# Mutating a minibinder against a Parabacteroides HPt domain

The target is an HPt domain-containing protein from Parabacteroides.

Target sequence: MTDKYKCQLQEAGVNLDSALNRFMGNEMLYAKFLRNFVQDESFQKLEESLKAKEIHDAFMYAHTMKGIVANLGIQSLWDILTPMAEQLRNEDPENIPDQQEILKRRYNEICNIINENQL

Starting binder: SSESEQLEKELIDDKREELDARRQLMDVRENPGAPGAKKKEKRLENLIKAFRSVISINMALLPIAKAAEAQ

Structure prediction before any mutation:
């Protein structure tokens, strides 16, 4: 991973030090899972589930995304997904629309960085 | 081994959810003429994909965590 790529991820709220330590410095494996994250449909399905008011499905997608971003060190997404998943688990969606708007902006920023650096 | 134990717990829980979704998918496919069967089939297929994604990364990290903890 180039220094530019690392810097862009850090500026977008990725805790690279923690993530790379978890991967024991294997940057190629870490970068592979970042590319897999972009291809993962869970964010799209979360949005669709919320629009359809399918709260159980929305919970499951938020939960799986939270697990993925935790392992990848994507703190900026984890900070939103954690309270969102808990609210969905409790079927209390009052703050979800505001959280979803912020989540979408941060998700798109992360995906754009990864797509621009697919080496 | 706190990190490897956490990964193992998550894998057990997520694999259980995947198997439950696969069981439900089998049930839906046995009754394809039932109302909403195709929509439910698609929903279950999508949920299985989501669980496979998080399982895949946890499975890759588990041996790494165990090796680090053995030092």
């Amino acid at each position: 991973m180039t220094d530019k790529y690392k810097c862009q991820l850090q500026e977008a709220g990725v805790n690279l030090d923690s993530a790379l330590n978890r991967f024991m410095g294997n940057e190629m494996l870490y970068a592979k899972f970042l590319r897999n994250f972009v291809q993962d449909e869970s964010f799209q399905k979360l949005e669709e589930s919320l629009k359809a008011k399918e709260i159980h499905d929305a919970f499951m997608y938020a939960h799986t995304m939270k697990g993925i971003v935790a392992n990848l060190g994507i703190q900026s997404l984890w900070d939103i997904l954690t309270p969102m998943a808990e609210q969905l688990r409790n079927e209390d969606p009052e703050n979800i629309p505001d959280q979803q708007e912020i989540l979408k902006r941060r998700y798109n920023e992360i995906c754009n960085i990864i797509n621009e650096n697919q080496l | 081994s706190s990190e490897s134990e956490q990964l193992e717990k998550e894998l057990i829980d997520d694999k259980r959810e995947e198997l439950d979704a696969r069981r439900q998918l089998m049930d839906v496919r046995e009754n394809p003429g039932a109302p909403g069967a195709k929509k439910k089939e698609k929903r279950l297929e999508n949920l299985i994909k989501a669980f496979r994604s998080v399982i895949s990364i946890n499975m890759a990290l588990l041996p790494i965590a165990k090796a680090a903890e053995a030092q």

Every structure and every effect on binding below is a computer prediction, not a measurement.

## F51Y

Phe51, on the binder's second helix, rests against target Met60 and Thr64. Does a tyrosine here hold onto the target as well?

Result: No, it is predicted to hold far less well, and the starting design stays. No reliable binding arrangement emerges, perhaps because the added hydroxyl is hard to accommodate.

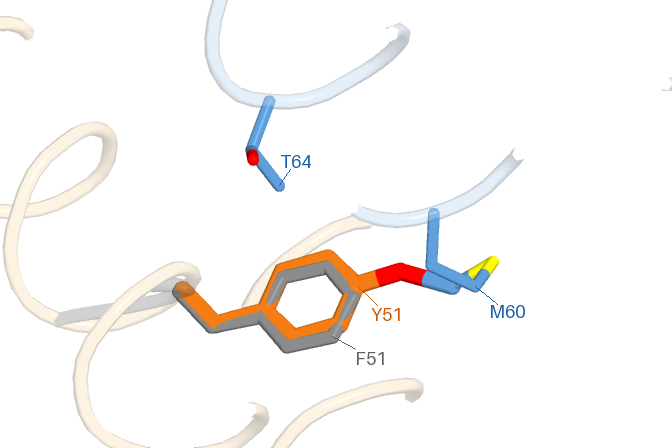
F51Y beside target Met60 and Thr64, with the old side chain gray, the new one orange and target residues blue. These views use one predicted model apiece and draw its polar contacts as dashes; a bond that most other predictions lack is treated as absent in the text.

## L47V/L61W/I64D

Along the same helix, Leu47 touches target Tyr61, Leu61 meets target Arg22, Phe23 and Asn71, and Ile64 covers target Phe23 and Met24. Do these mutations gain affinity?

Result: No, predicted affinity falls sharply, with no dependable pose. Tryptophan may crowd the site, or aspartate may resist losing water beside nonpolar residues.

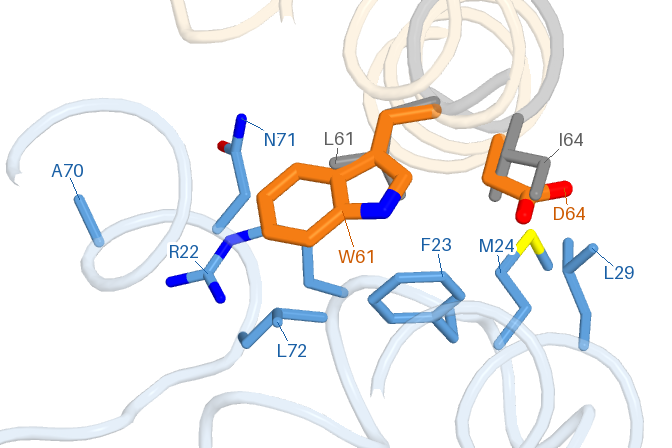
L61W and I64D laid onto the earlier pose, near target Arg22, Phe23, Met24 and Asn71.

## E3W/A50L

Glu3, on the binder's first helix, forms a salt bridge with target Arg22, while Ala50 sits against target Tyr61 and Thr64. What should these larger side chains do to binding?

Result: They are predicted to weaken it. Trp3 lies against target Arg22 and Phe23 and hydrogen-bonds to target Asn71, and Leu50 adds target Ser42. However, binder Ser53 loses its hydrogen bond to target Asp40, suggesting that the bulk unsettles the second helix.

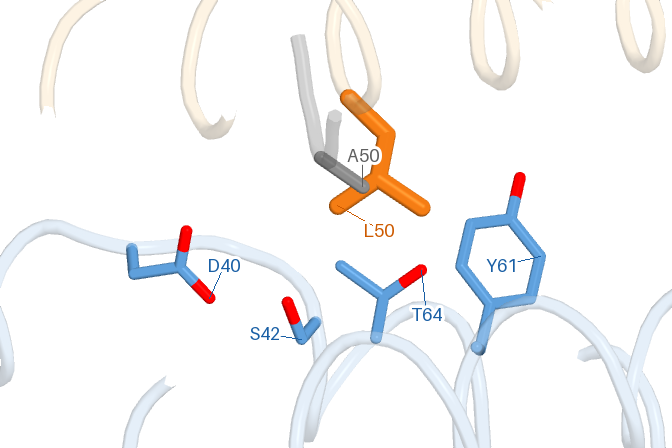
A50L among target Asp40, Ser42, Tyr61 and Thr64.

## A60K

The binder's Ala60 lies against target Phe33. Is lysine predicted to be an improvement?

Result: No, it is a large step backward, and the binder cannot be placed with confidence. A long, charged side chain probably fits poorly where a methyl group meets an aromatic ring.

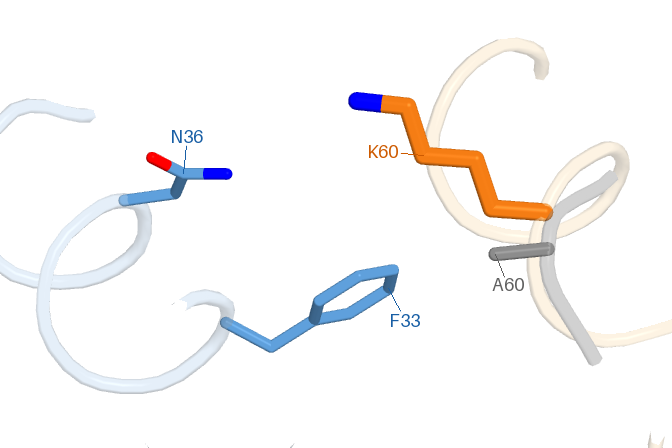
A60K near target Phe33 and Asn36.

## V54A

Val54, midway along the binder's second helix, touches target Thr64, Gly67 and Ile68. Can an alanine variant out-bind the starting design?

Result: Yes, in the prediction it can, and it becomes the best design so far. Ala54 touches only target Ile68, and a backbone hydrogen bond appears between binder Leu47 and target Tyr61. Alanine favors helices more than valine does, and its smaller size may let this one sit more comfortably.

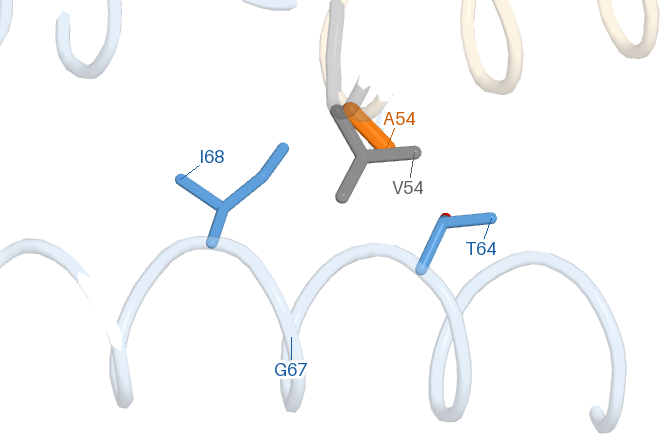
V54A facing target Thr64, Gly67 and Ile68.

## F51Y/I57L

Binder Phe51 still meets target Met60 and Thr64, while Ile57 sits among target Phe23, Phe33, Asn71 and Leu72. Does this candidate hold on as well as V54A alone?

Result: No, its modelled hold is weaker. Tyr51 keeps the same partners, and Leu57 trades target Phe23 for target Ile68. Tyrosine is the likelier cause, given its earlier showing, but it is not isolated here.

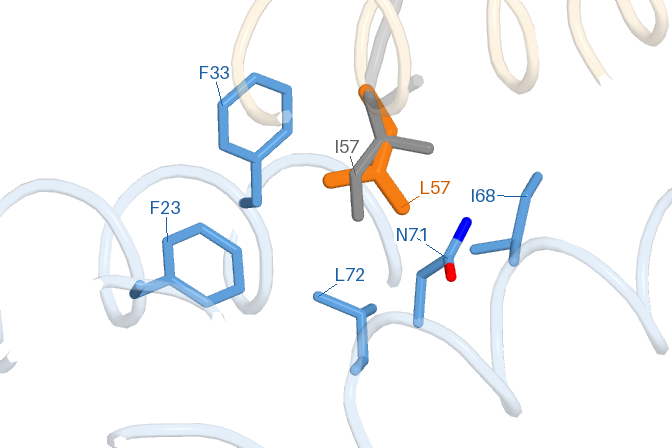
I57L among target Phe23, Phe33, Ile68, Asn71 and Leu72.

## N31D/N46D/L61I

The binder's loop residue Asn31 has no steady partner, Asn46 touches target Lys45, and Leu61 meets target Arg22, Phe23 and Asn71. Does this combination raise affinity?

Result: No, computed affinity drops steeply. Asp31 stays free and Ile61 keeps leucine's partners. Asp46 forms a salt bridge with target Lys45 but approaches target Glu41, while binder Lys42 nears target Lys45. Repulsion between like charges may outweigh the bridge, and isoleucine's shape could also matter.

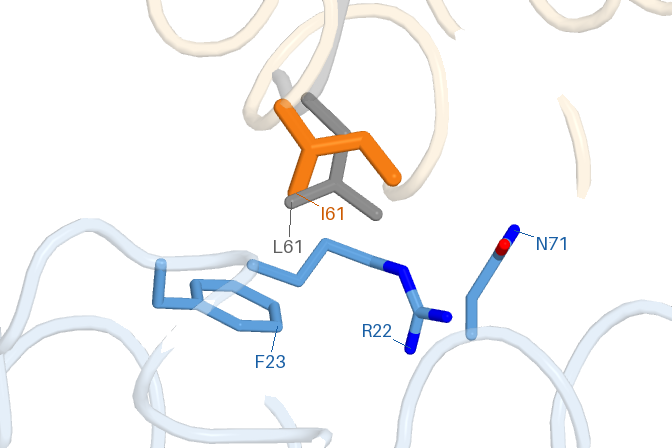
L61I beside target Arg22, Phe23 and Asn71.

## E3Q/R43E/N46F

Binder Glu3 and Arg43 form salt bridges with target Arg22 and Asp57, respectively, and Asn46 touches target Lys45. What would you expect these mutations to do to binding?

Result: They are expected to weaken it greatly, and no trustworthy pose appears. One plausible cause is Glu43, which would turn attraction to target Asp57 into repulsion.

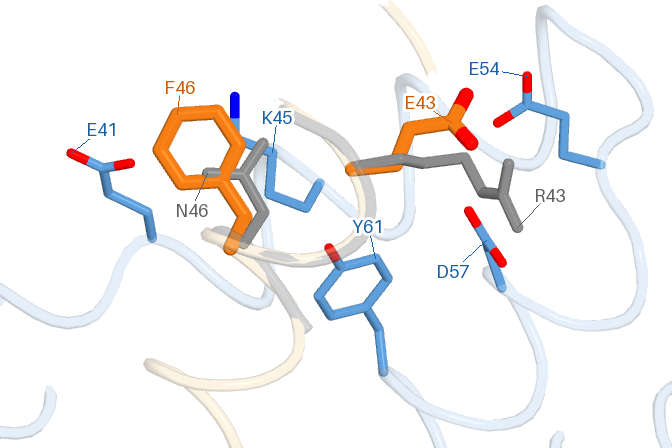
R43E and N46F laid onto the earlier pose, near target Glu41, Lys45, Glu54, Asp57 and Tyr61.

## A50T/L61N

Binder Ala50 touches target Tyr61, and Leu61 covers target Arg22, Phe23 and Asn71. Would this more polar pair improve on the best design so far?

Result: No, the prediction is far worse, with the binder's placement uncertain. Losing leucine's nonpolar cover over target Phe23 may be responsible, though threonine could contribute.

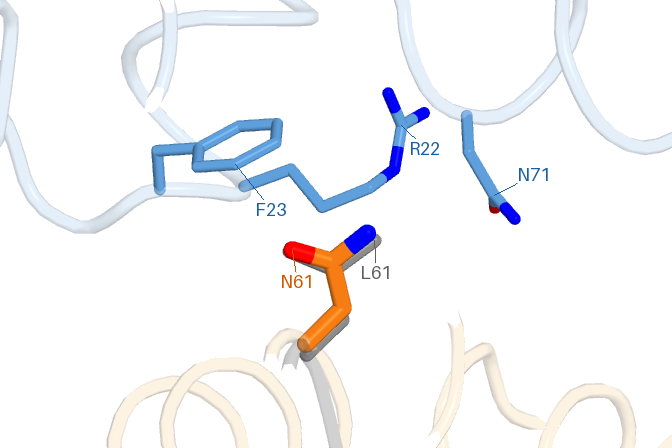
L61N laid onto the earlier pose, beside target Arg22, Phe23 and Asn71.

## R43Q/I64K

Binder Arg43 pairs with target Asp57, and Ile64 rests on target Met24. Can this candidate out-bind the best design so far?

Result: No, it is predicted to fall far short. The binder adopts a different pose, with Gln43 touching target Met24 and hydrogen-bonding to the backbone of target Asn21, and Lys64 pairing with target Glu41. Removing anchors at both ends of the binding face may undermine the original arrangement.

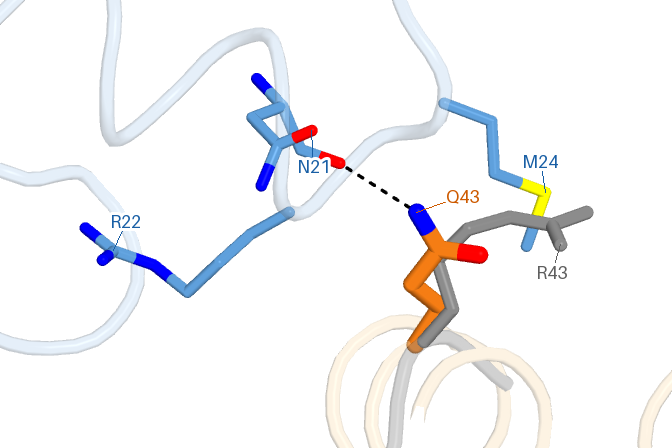
R43Q near target Asn21, Arg22 and Met24, with the old binder laid onto the new pose.

## N46S/I57L/I64L

Binder Asn46 touches target Lys45, Ile57 meets target Phe23, Phe33, Asn71 and Leu72, and Ile64 contacts target Met24. Does the binder keep its hold after these mutations?

Result: Yes, and its predicted hold improves, so all three join V54A. Ser46 stays on target Lys45, Leu57 swaps target Phe23 for target Ile68, and Leu64 picks up target Phe23. The leucines may share this nonpolar surface better, though no single mutation can be credited.

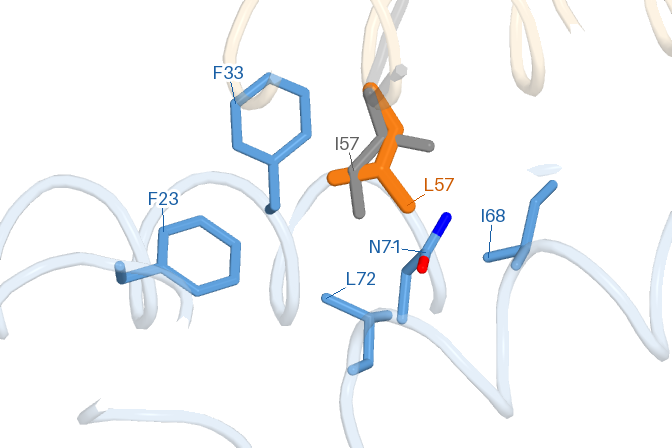
I57L surrounded by target Phe23, Phe33, Ile68, Asn71 and Leu72.

## E17M/L57T

Glu17, on the binder's first helix, touches target Met60, while Leu57 nestles among target Phe33, Ile68, Asn71 and Leu72. Is this pair a gain in affinity?

Result: No, modelled affinity is much lower, and no pose is convincing. Threonine is probably too small and polar for leucine's pocket, although the effect of Met17 is unknown.

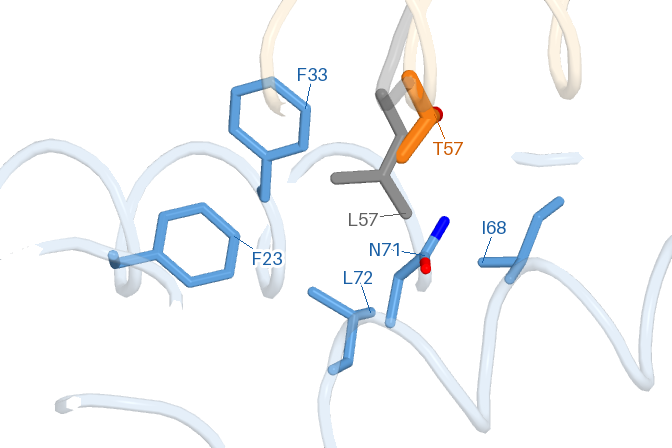
L57T among target Phe23, Phe33, Ile68, Asn71 and Leu72.

## K49N/L61D/A67F

Binder Lys49 has no lasting contact, Leu61 meets target Arg22, Phe23 and Asn71, and Ala67 grazes target Met24. How should binding respond?

Result: It is predicted to weaken severely, leaving no reliable pose. Burying aspartate against target Phe23 is a likely cost, even with an arginine nearby.

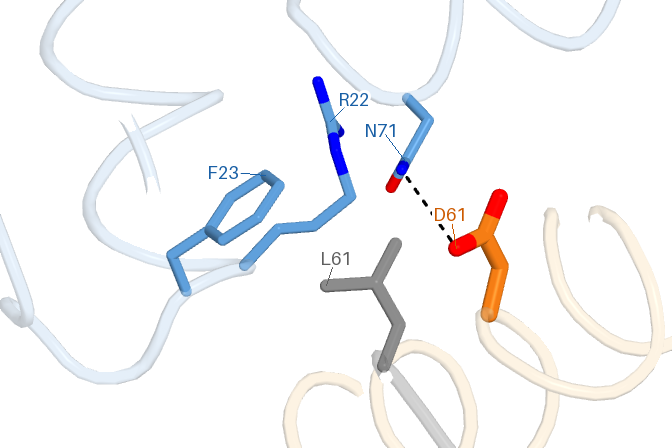
L61D beside target Arg22, Phe23 and Asn71.

## K49D/S56V

Binder Lys49 lacks a steady partner, and Ser56 only brushes target Phe33. Is this candidate predicted to be an improvement?

Result: No, it is a major setback. Val56 now packs against target Phe33 and Asp49 remains unengaged, so the contacts do not explain the loss.

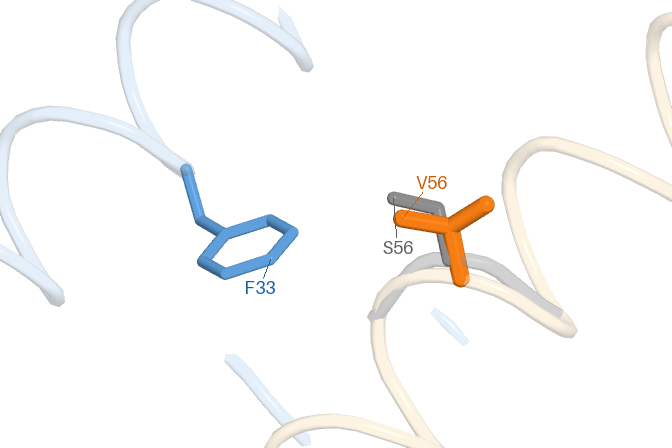
S56V next to target Phe33.

## F51T/S56F/L57N

Binder Phe51 rests on target Met60, Ser56 skims target Phe33, and Leu57 sits among target Phe33, Ile68, Asn71 and Leu72. Can this candidate out-bind the best design so far?

Result: No, its computed binding is far weaker. Thr51 and Asn57 hardly reach the target, and Phe56 finds no steady partner. Binder Ala54 and Ala60 also lose their packing. A new hydrogen bond from binder Asp14 to target His63 apparently cannot replace so much nonpolar contact.

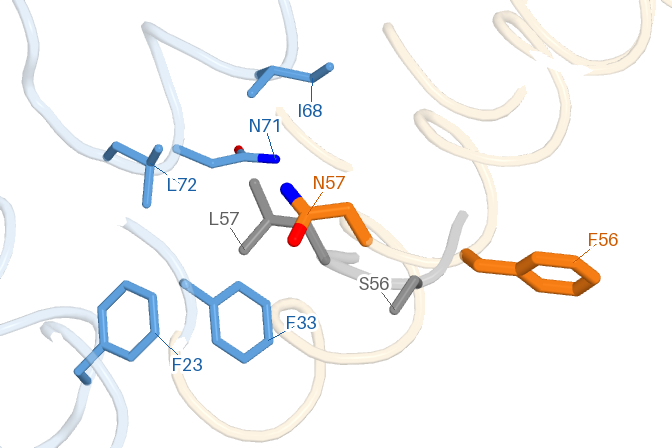
L57N and S56F near target Phe23, Phe33, Ile68, Asn71 and Leu72.

## E3L

Binder Glu3 lies against target Arg22 and forms a salt bridge with it. Does an uncharged leucine hold on as well?

Result: Yes, about as well in the prediction, though it is not carried forward. Leu3 still touches target Arg22, suggesting that the salt bridge adds little.

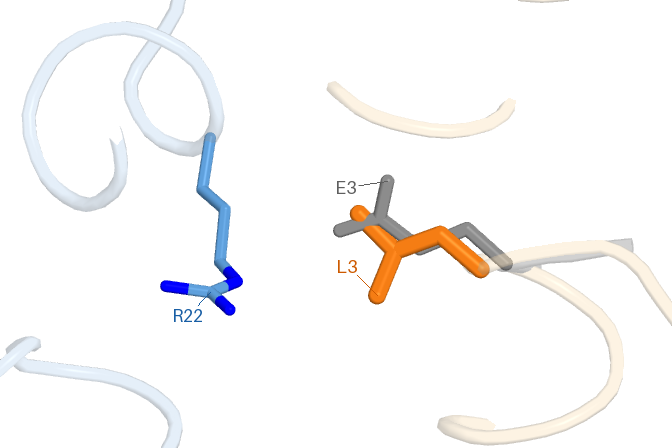
E3L beside target Arg22.

## E3D

Aspartate keeps the charge that binder Glu3 offers target Arg22, on a shorter side chain. Does it gain affinity?

Result: No, predicted affinity is roughly unchanged, and Glu3 stays. Asp3 makes no steady target contact, so this interaction appears dispensable.

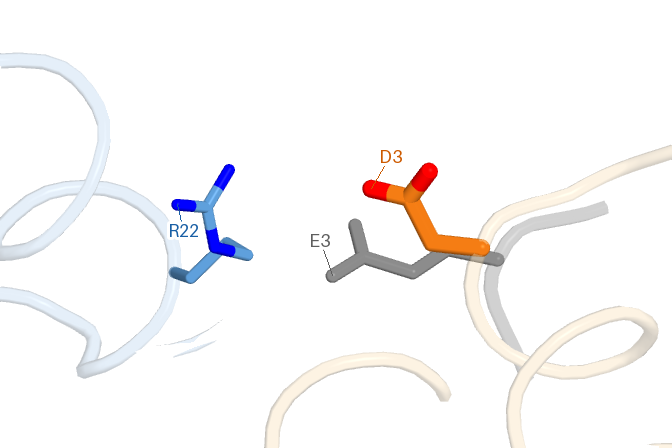
E3D near target Arg22.

## A50F/L57Y

Binder Ala50 touches target Tyr61, and Leu57 contacts target Phe33, Ile68, Asn71 and Leu72. What should aromatic rings at both sites do to binding?

Result: They are expected to weaken it drastically, with no credible pose. Either ring may be too large to let the helix lie against the target.

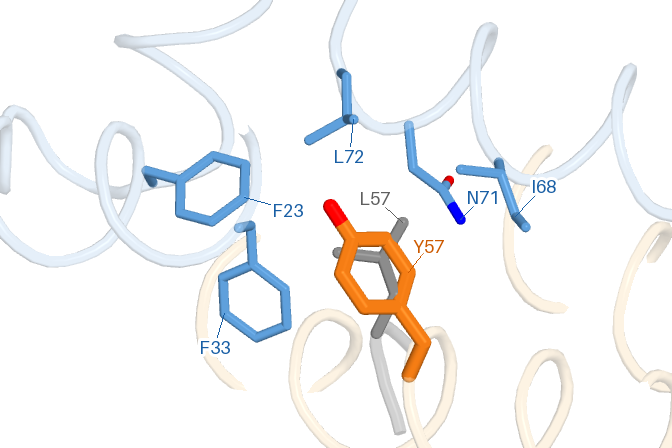
L57Y among target Phe23, Phe33, Ile68, Asn71 and Leu72.

## S2T/A21L

Neither Ser2, in the binder's opening loop, nor Ala21, on its first helix, steadily contacts the target. Would this candidate improve on the best design so far?

Result: Yes, it is a predicted improvement, and both mutations are kept. Leu21 reaches target Met60, while Thr2 stays free. Hydrogen bonds form from binder Asp14 to target His63 and from binder Ser46 to target Tyr61. The added leucine packing plausibly widens the interface, but neither mutation is tested alone.

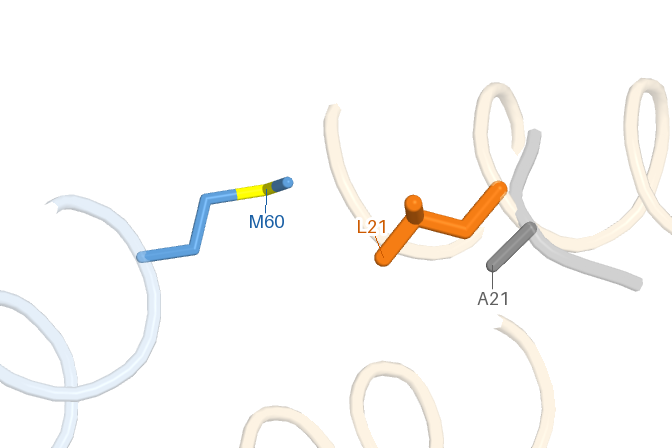
A21L beside target Met60.

## The final design: S2T/A21L/N46S/V54A/I57L/I64L

This last candidate is the best overall, with a confidently modelled interface and far better predicted binding than the start.

Final binder: STESEQLEKELIDDKREELDLRRQLMDVRENPGAPGAKKKEKRLESLIKAFRSAISLNMALLPLAKAAEAQ

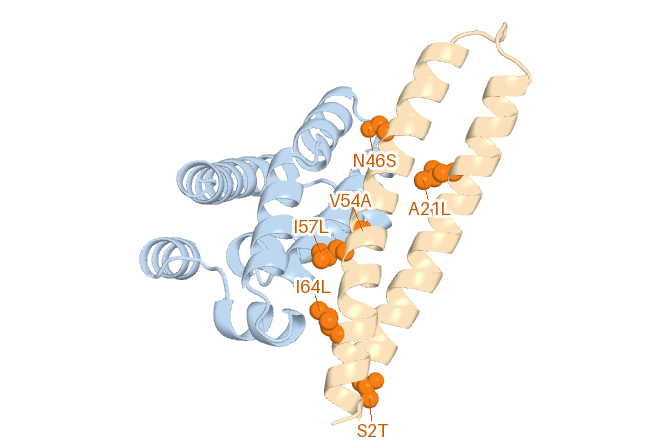
The final complex, with the target pale blue, the binder pale orange and mutated side chains as orange spheres.

## What this target wants

The predictions favor a helix presenting medium-sized nonpolar side chains. Binder Leu57 sits among target Phe33, Ile68 and Leu72, Leu61 covers target Phe23, and Leu64 spans target Phe23 and Met24. Alanines at binder positions 50, 54 and 60 seem to let that helix lie close. Binder Leu47, Phe51 and Leu21 gather around target Met60.

Polar contacts complete the modelled interface: binder Arg43 pairs with target Asp57, while binder Asp14, Ser46, Ser53 and Asn58 hydrogen-bond to target His63, Tyr61, Asp40 and Asn71, respectively. Binder position 3 accepts glutamate, aspartate or leucine.

On the binder, the predictions disfavor tyrosine at 51 and lysine at 60. Combined mutations, where the cause is less certain, also argue against polar residues at 57, 61 and 64, large rings at 57 and 61, extra bulk at 50, and replacing Arg43.